# Nanobody recognition of a spider DUF7041 domain

The target was a DUF7041 domain-containing protein from the orb-weaving spider Araneus ventricosus. Its binding site was a largely helical surface with adjoining loops, and the binder was a 119-residue nanobody, numbered here sequentially along its chain. All structures and binding effects described below were predicted by computation, and none was measured in the laboratory.

Target sequence: MDKEIKTEFEISRVAFRPPPFSEHDPDIWFAHIESQFSGAGISEDSTKYHALVSALDSRILSQARDIVLAPPRDDAYTALKERIISLFSQSENA

Starting nanobody: QVKLQESGGGLVQPGESLTLSCAVSVRGFSIPLMGWYRQAPGKQREMVASILINGNAAYLDSVKGRFTVSRDNTKNTVKLQMNSLKPEDTAIYYCNALVDMGDDLESYWGQGTQVTVSS

Structure prediction before any mutation:
């Protein structure tokens, strides 16, 4: 409990304002919002997952409907992130 | 049509409690995510609490420990228990639901309920 408190304590306010989702470059979009998580002291998987779902349009979420309906008990953020990246990275390769 | 109706707002003194309730009028649809947002005059709308169908919940940092979100999946109702209210909690509180329409997910908003904590 020293003066140099580690990031395990939440900072007083979440300043989370993601840009619109980038279908052309989902990797960069996720890098951006993860930078915002770090700046806001957000580290819990469930908090990241709730933030991600609220940041994505329902049209995007509909393409990962199975995860949204039954999120894994652990690592729900990672599961949704990897699905979104897979969906839009494959589209660019077509 | 999916409709959301908030209730339970009002005027209270600092330190008092309120319970907000939102009923979602759906038949035959599941609701993977429900939540509460608030908007104070001149400010952007912010997420206060959200809750998954399995009961997992997340909270705005400034309300953690004071507010509790819960849902009744049989009645499609979400509630926000608001304890130790402060003047900074003064806002219009909106219910939000992400509804599984079968092929698509759709997001719906309530009309809002005013919460005023006197200074």
């Amino acid at each position: 409990m020293d003066k140099e408190i580690k990031t395990e304590f939440e900072i007083s306010r979440v300043a989370f304002r993601p840009p619109p989702f980038s279908e052309h470059d989902p990797d960069i979009w996720f890098a951006h919002i993860e930078s915002q998580f770090s700046g806001a002291g957000i580290s819990e998987d469930s908090t990241k997952y709730h933030a991600l779902v609220s940041a994505l349009d329902s049209r995007i979420l509909s393409q990962a409907r199975d995860i949204v309906l039954a999120p894994p008990r652990d690592d729900a953020y990672t599961a949704l992130k990897e699905r979104i990246i897979s969906l839009f990275s494959q589209s660019e390769n077509a | 049509q999916v409709k959301l109706q908030e209730s339970g707002g009002g005027l209270v003194q600092p330190g008092e409690s309120l319970t907000l309730s939102c009923a979602v009028s759906v038949r035959g649809f599941s609701i993977p995510l429900m939540g509460w947002y608030r908007q104070a005059p001149g400010k952007q709308r912010e997420m206060v609490a959200s809750i998954l169908i399995n009961g997992n919940a997340a909270y705005l940092d400034s309300v953690k420990g004071r507010f509790t979100v819960s849902r009744d999946n049989t009645k499609n109702t979400v509630k926000l228990q608001m304890n130790s209210l402060k003047p900074e909690d003064t806002a219009i509180y909106y219910c939000n639901a992400l509804v599984d329409m079968g092929d698509d997910l759709e997001s719906y908003w309530g009309q809002g309920t005013q919460v005023t904590v006197s200074s």

In the starting model, the nanobody's CDR1 lay against target V53, V68 and L69, its CDR2 against target Y49 and H50, and its CDR3 along the target stretch from S58 to L69. Each design was made from, and compared with, the best sequence so far, called the template. Mutations always refer to the nanobody.

## The H50 patch and the CDR3 contacts

The S50F variant was judged likely to bind the target far less avidly than the template. The CDR2 serine had rested against target H50 and hydrogen-bonded to it. Phenylalanine lacks the hydroxyl and probably needed too much room, although the variant could not be placed reliably enough to show this.

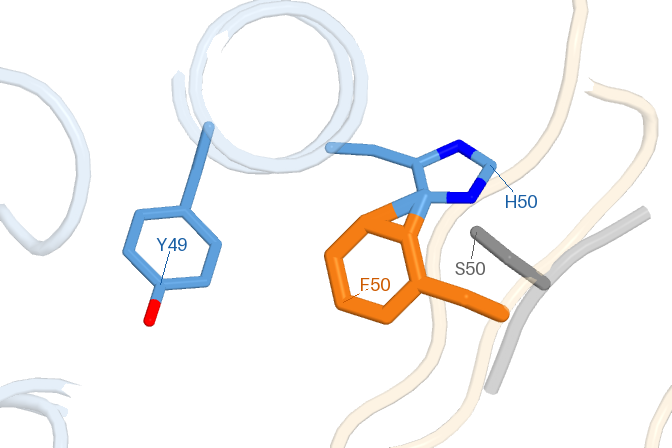
The S50F site beside target Y49 and H50, with the old side chain in gray, the new one in orange and target residues in blue. These views use one predicted model apiece and draw its polar contacts as dashes; the text goes by what most predictions agree on, which may be fewer bonds.

For D100W+E106G, predicted binding was weaker than the template's. Tryptophan lay against target S62, R65 and L69 but could not reproduce the salt bridge from D100 to R65, while E106 had only grazed target S58. The nanobody shifted, and its L98 lost contact with target L61. Added bulk apparently did not compensate for these losses.

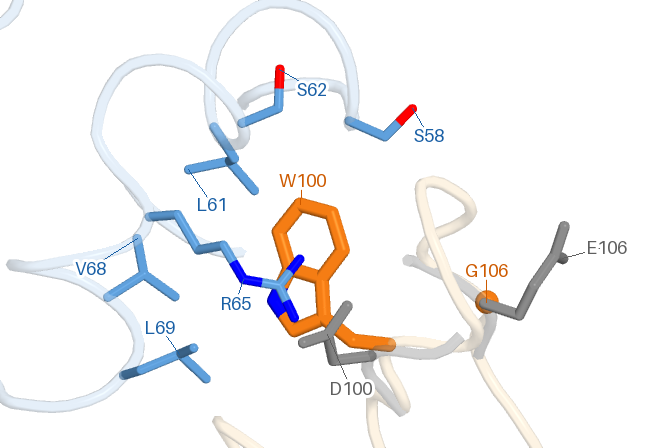
D100W+E106G near target S62, R65 and L69, with the old binder laid onto the new pose.

With P32Y+N54D+N56S+E106K, the modelled interaction lost much of its strength. P32 had touched target V68 and L69, and N56 had hydrogen-bonded to target H50, which a shorter serine might not reach. No dependable complex emerged, so the cause remained open.

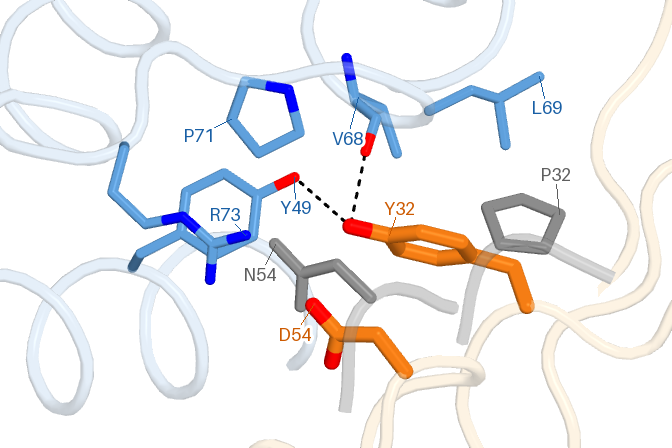
P32Y and N54D with target V68, L69, P71 and R73.

The S50N variant was expected to bind less avidly than the template, and its placement was uncertain. Asparagine can form hydrogen bonds, so polarity alone seemed insufficient beside target H50. The small size of serine may also have mattered.

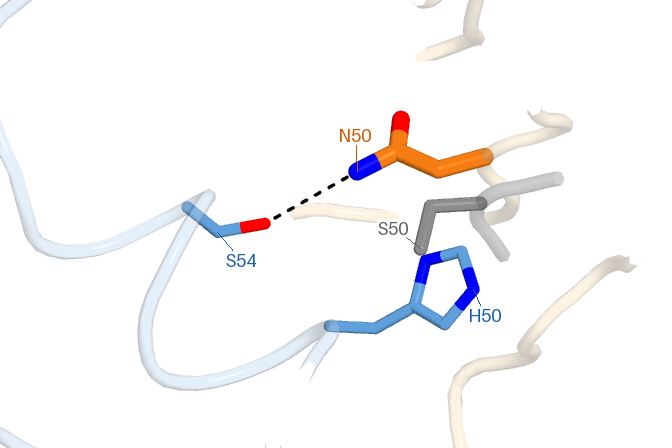
S50N beside target H50 and S54.

Predicted binding of L33F+S50R+D104S+L105V was much weaker than the template's. L33 had contacted target V53, and L105 had nestled among target L61, S62, R65 and V68. A shorter valine might underfill that hollow and arginine might crowd target H50, but there was no trustworthy structure to check either idea.

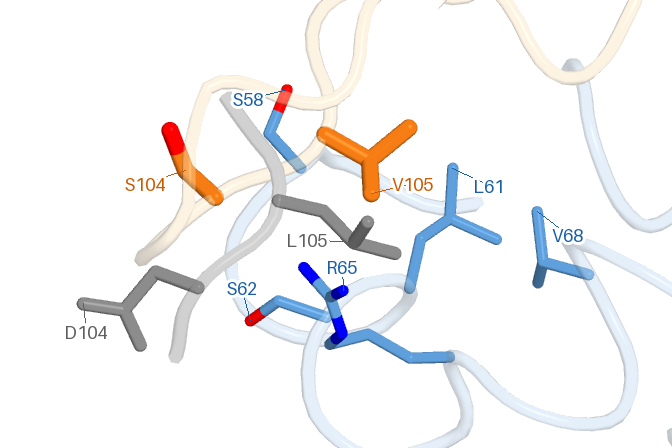
L105V and D104S with target L61, S62, R65 and V68.

## The surroundings of R65 and Y49

With G102Y, the computed interaction gained strength, and this design became the template. The backbone of G102 had hydrogen-bonded to target R65, whereas the tyrosine made no persistent target contact. Instead, neighbouring D103 now lay against R65 and formed a salt bridge with it. Replacing the flexible glycine may have favored a CDR3 shape that presented this aspartate.

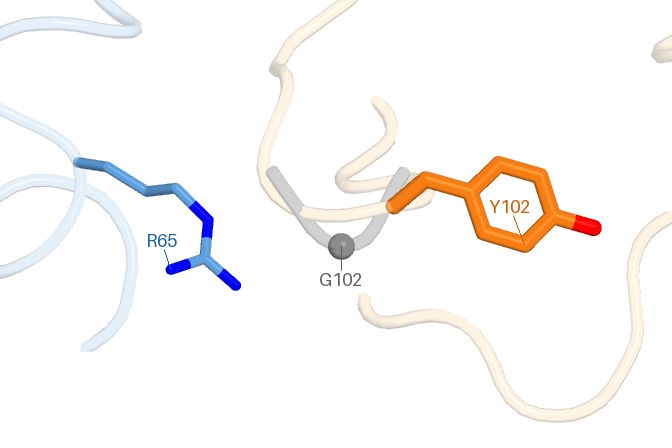
G102Y near target R65.

The L52I+D100V variant was likely to bind far less avidly than the new template, and it found no convincing orientation. Valine removed a negative charge paired with target R65, while isoleucine brought branching close to the backbone where L52 had met target Y49 and H50. Either could have contributed.

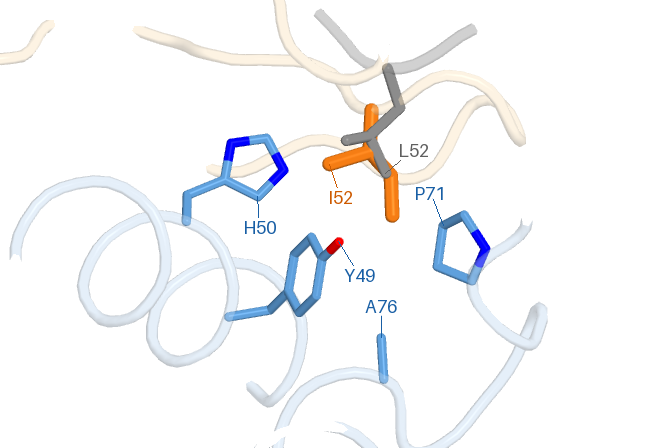
L52I with target Y49, H50 and P71.

For I51Q+N54E+N56L+L98E, the prediction was much weaker binding, with no reliable placement. Leucine could not keep the side-chain hydrogen bond from N56 to target H50. Glutamate also put a charge where L98 had touched target L61, plausibly a poor match for a nonpolar partner.

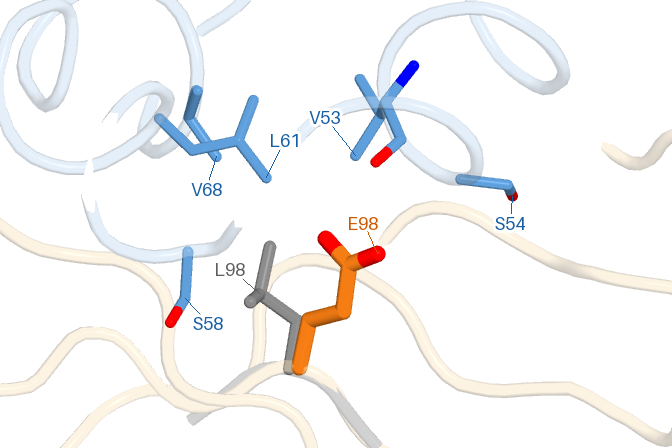
L98E laid onto the earlier pose, near target V53, L61 and V68.

The L33A+L52A design gained predicted strength and replaced the template. A33 gave up the contact with target V53, and A52 only brushed target H50 and P71. The nanobody nevertheless settled differently: its N54 hydrogen-bonded to the target P71 backbone, its A57 backbone bonded to target S46, and its framework E46 formed a salt bridge with target R13. Trimming the leucines may have allowed this fit, although their separate effects were unknown.

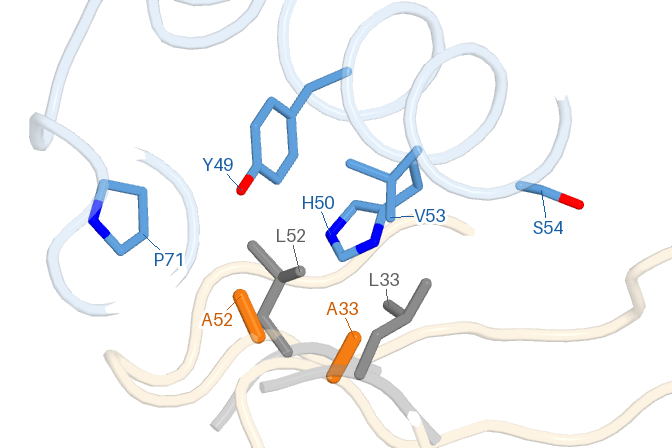
L33A+L52A with target Y49, H50, V53 and P71.

The S50D+D100V+D103L+L105R variant was expected to bind far less avidly than this template. It removed both aspartates paired with target R65 and put a positive charge beside that arginine, in place of the nonpolar L105. Repulsion and the loss of the serine at target H50 were plausible causes, but the complex could not be modelled with confidence.

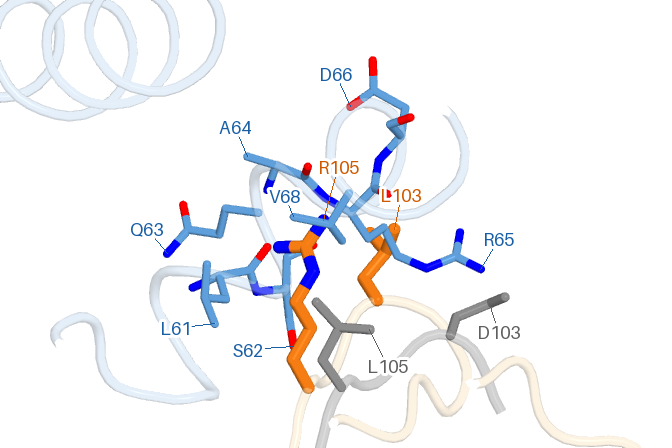
L105R and D103L laid onto the earlier pose, around target L61, R65 and V68.

Computed binding of N56T+L98N+D103Y+S107R was much weaker than the template's. The mutations altered a hydrogen-bonding partner of target H50, made the contact with target L61 polar and removed a salt bridge to target R65. Without a credible structure, their contributions could not be separated.

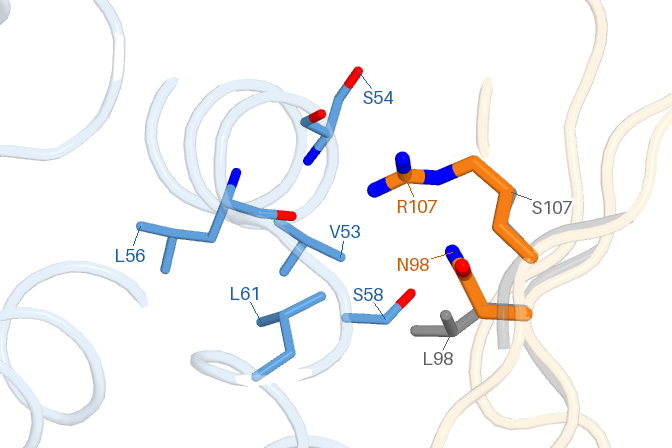
S107R and L98N laid onto the earlier pose, near target V53, S58 and L61.

## CDR2 between H50 and the P71 loop

With N54D+E106Q, the modelled interaction lost strength. Position 106 still only skimmed target S58, but D54 lost the hydrogen bond to the target P71 backbone, and the links to target R13 and S46 also disappeared. Asparagine can donate a hydrogen bond to a backbone carbonyl and aspartate normally cannot, which suggested an explanation.

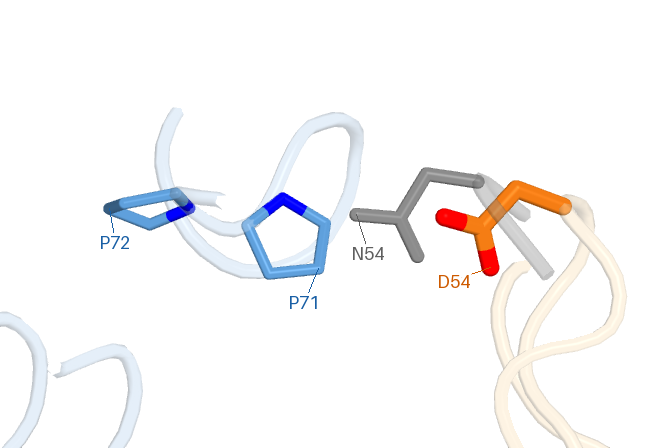
N54D beside target P71 and P72.

The S50L+A58Q variant was likely to bind far less avidly than the template. Both mutations enlarged small residues lying against target H50, and A58 had also touched target T47. Crowding was a reasonable inference, though no secure binding geometry was obtained.

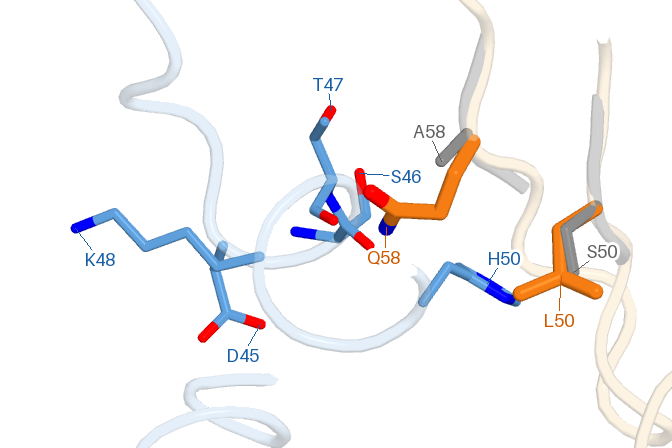
S50L+A58Q laid onto the earlier pose, with target S46, T47 and H50.

For P32A+I53S+M101R+D103T, predicted binding was weaker than the template's. A32 kept the contacts with target V68 and L69, and the new serine hydrogen-bonded to the target L69 backbone. However, T103 scarcely reached target R65, and the salt bridge to target R13 was lost too. The missing charge pairs probably outweighed the new hydrogen bonds, which included one from the Y102 backbone to target R65.

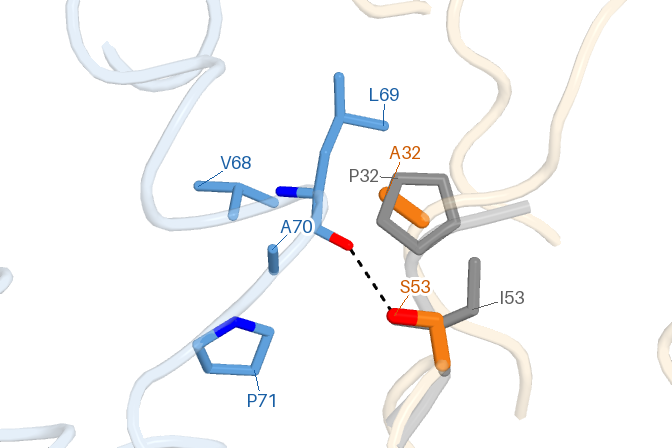
P32A and I53S with target V68, L69 and P71.

With P32Y+I53V+N56Y+D104T, the computed interaction gained strength, and the design became the template. Y56 exchanged the asparagine's hydrogen bonds to target H50 for a broad contact with target S46, Y49, P71, R73 and A76, a surface suited to an aromatic ring. The nanobody's V53 rested on target L69, and their backbones hydrogen-bonded. Y32 made no lasting contact, and T104 remained peripheral.

The nanobody also shifted, losing the salt bridge to target R13, and framework M47 replaced S50 against target H50. The new CDR2 contacts plausibly explained the gain, but no mutation was tested alone.

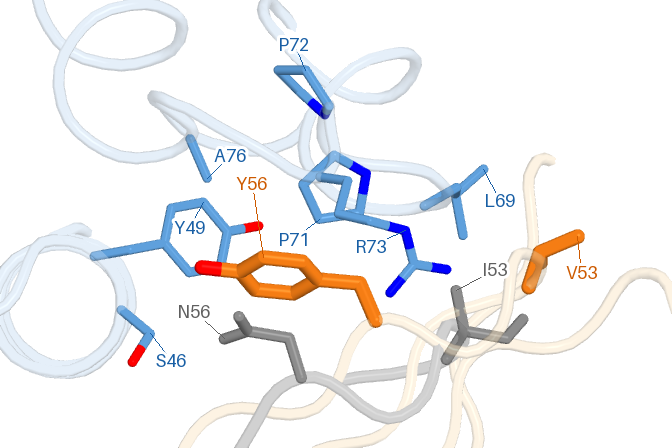
N56Y and I53V with target S46, Y49, L69, P71, R73 and A76.

## The L69 edge and its neighbours

The V53I+V99I variant was expected to bind about as well as the template, which was retained. I53 kept the backbone hydrogen bond to target L69 and also reached target A70, while position 99 still only grazed L69. Small CDR3 contacts came and went, and the extra carbons appeared to add little.

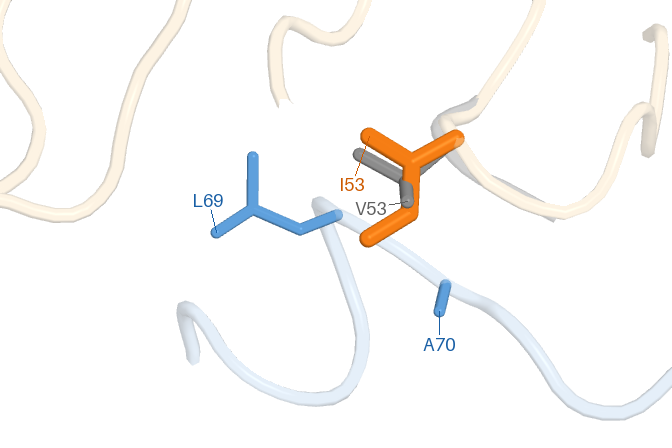
The nanobody's V53I beside target L69 and A70.

Predicted binding of Y59F+L98M+D103Y+L105E was much weaker than the template's, with no dependable placement. Y59 and L98 had made only marginal contacts. The likelier causes were the loss of the D103 salt bridge to target R65 and the charge introduced where L105 had lain among target L61, V68 and L69.

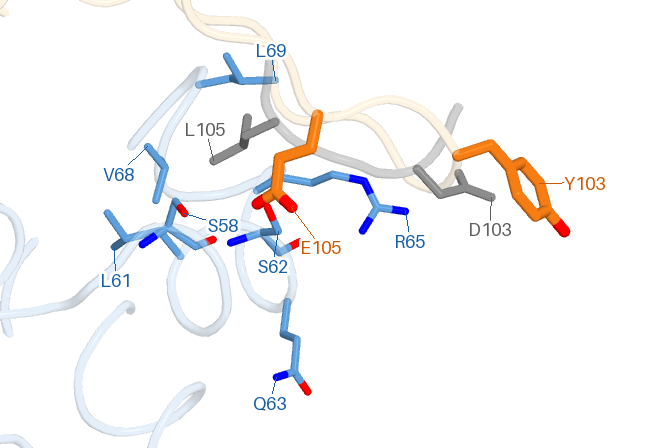
D103Y and L105E laid onto the earlier pose, with target L61, R65, V68 and L69.

With N54D+Y56I+D103E+T104S, the modelled interaction lost much of its strength. The mutations removed the hydrogen-bond donor facing the target P71 backbone and the ring beside target Y49, and lengthened an acid paired with target R65. The orientation was too uncertain to show which mattered most.

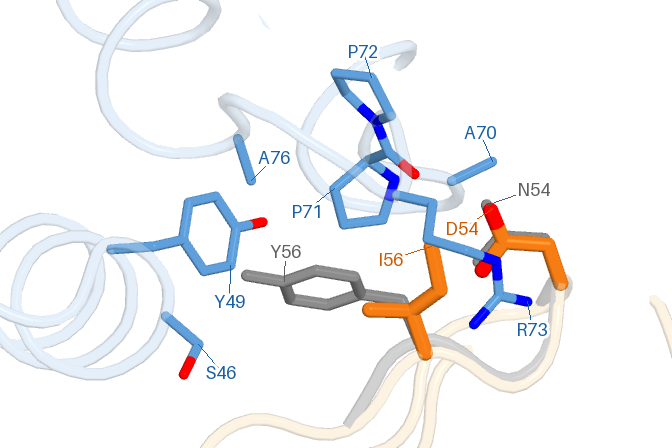
Y56I and N54D laid onto the earlier pose, with target Y49, P71 and R73.

## The interface as a whole

The best design overall carried G102Y, L33A+L52A and P32Y+I53V+N56Y+D104T. It was predicted to bind far more strongly than the starting nanobody, and its interface was modelled with confidence.

Final nanobody: QVKLQESGGGLVQPGESLTLSCAVSVRGFSIYAMGWYRQAPGKQREMVASIAVNGYAAYLDSVKGRFTVSRDNTKNTVKLQMNSLKPEDTAIYYCNALVDMYDTLESYWGQGTQVTVSS

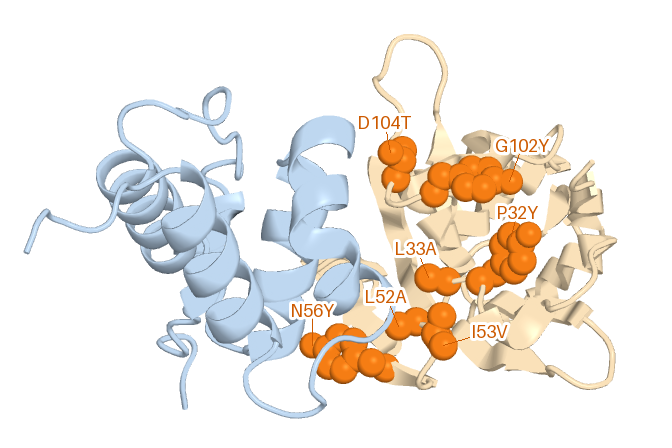
The final complex, with the target in pale blue, the nanobody in pale orange and side chains that differ from the start as orange spheres.

In CDR3, the predictions favored aspartates at 100 and 103 to pair with target R65, a tyrosine at 102 that seemed to help indirectly, and leucine at 105 against target L61, V68 and L69. In CDR2, they favored valine or isoleucine at 53 along target L69, a hydrogen-bond donor at 54 for the target P71 backbone, and tyrosine at 56 between target Y49 and P71. Small residues at nanobody positions 33 and 52 accompanied this fit. The framework completed it, with M47 and L60 on target H50 and K64 forming a salt bridge to target E44.

The predictions argued against removing either CDR3 aspartate, shortening or charging L105, and placing an acid at 54, although these changes were only tested alongside others. They also disfavored enlarging the nanobody's S50, at least while it faced target H50.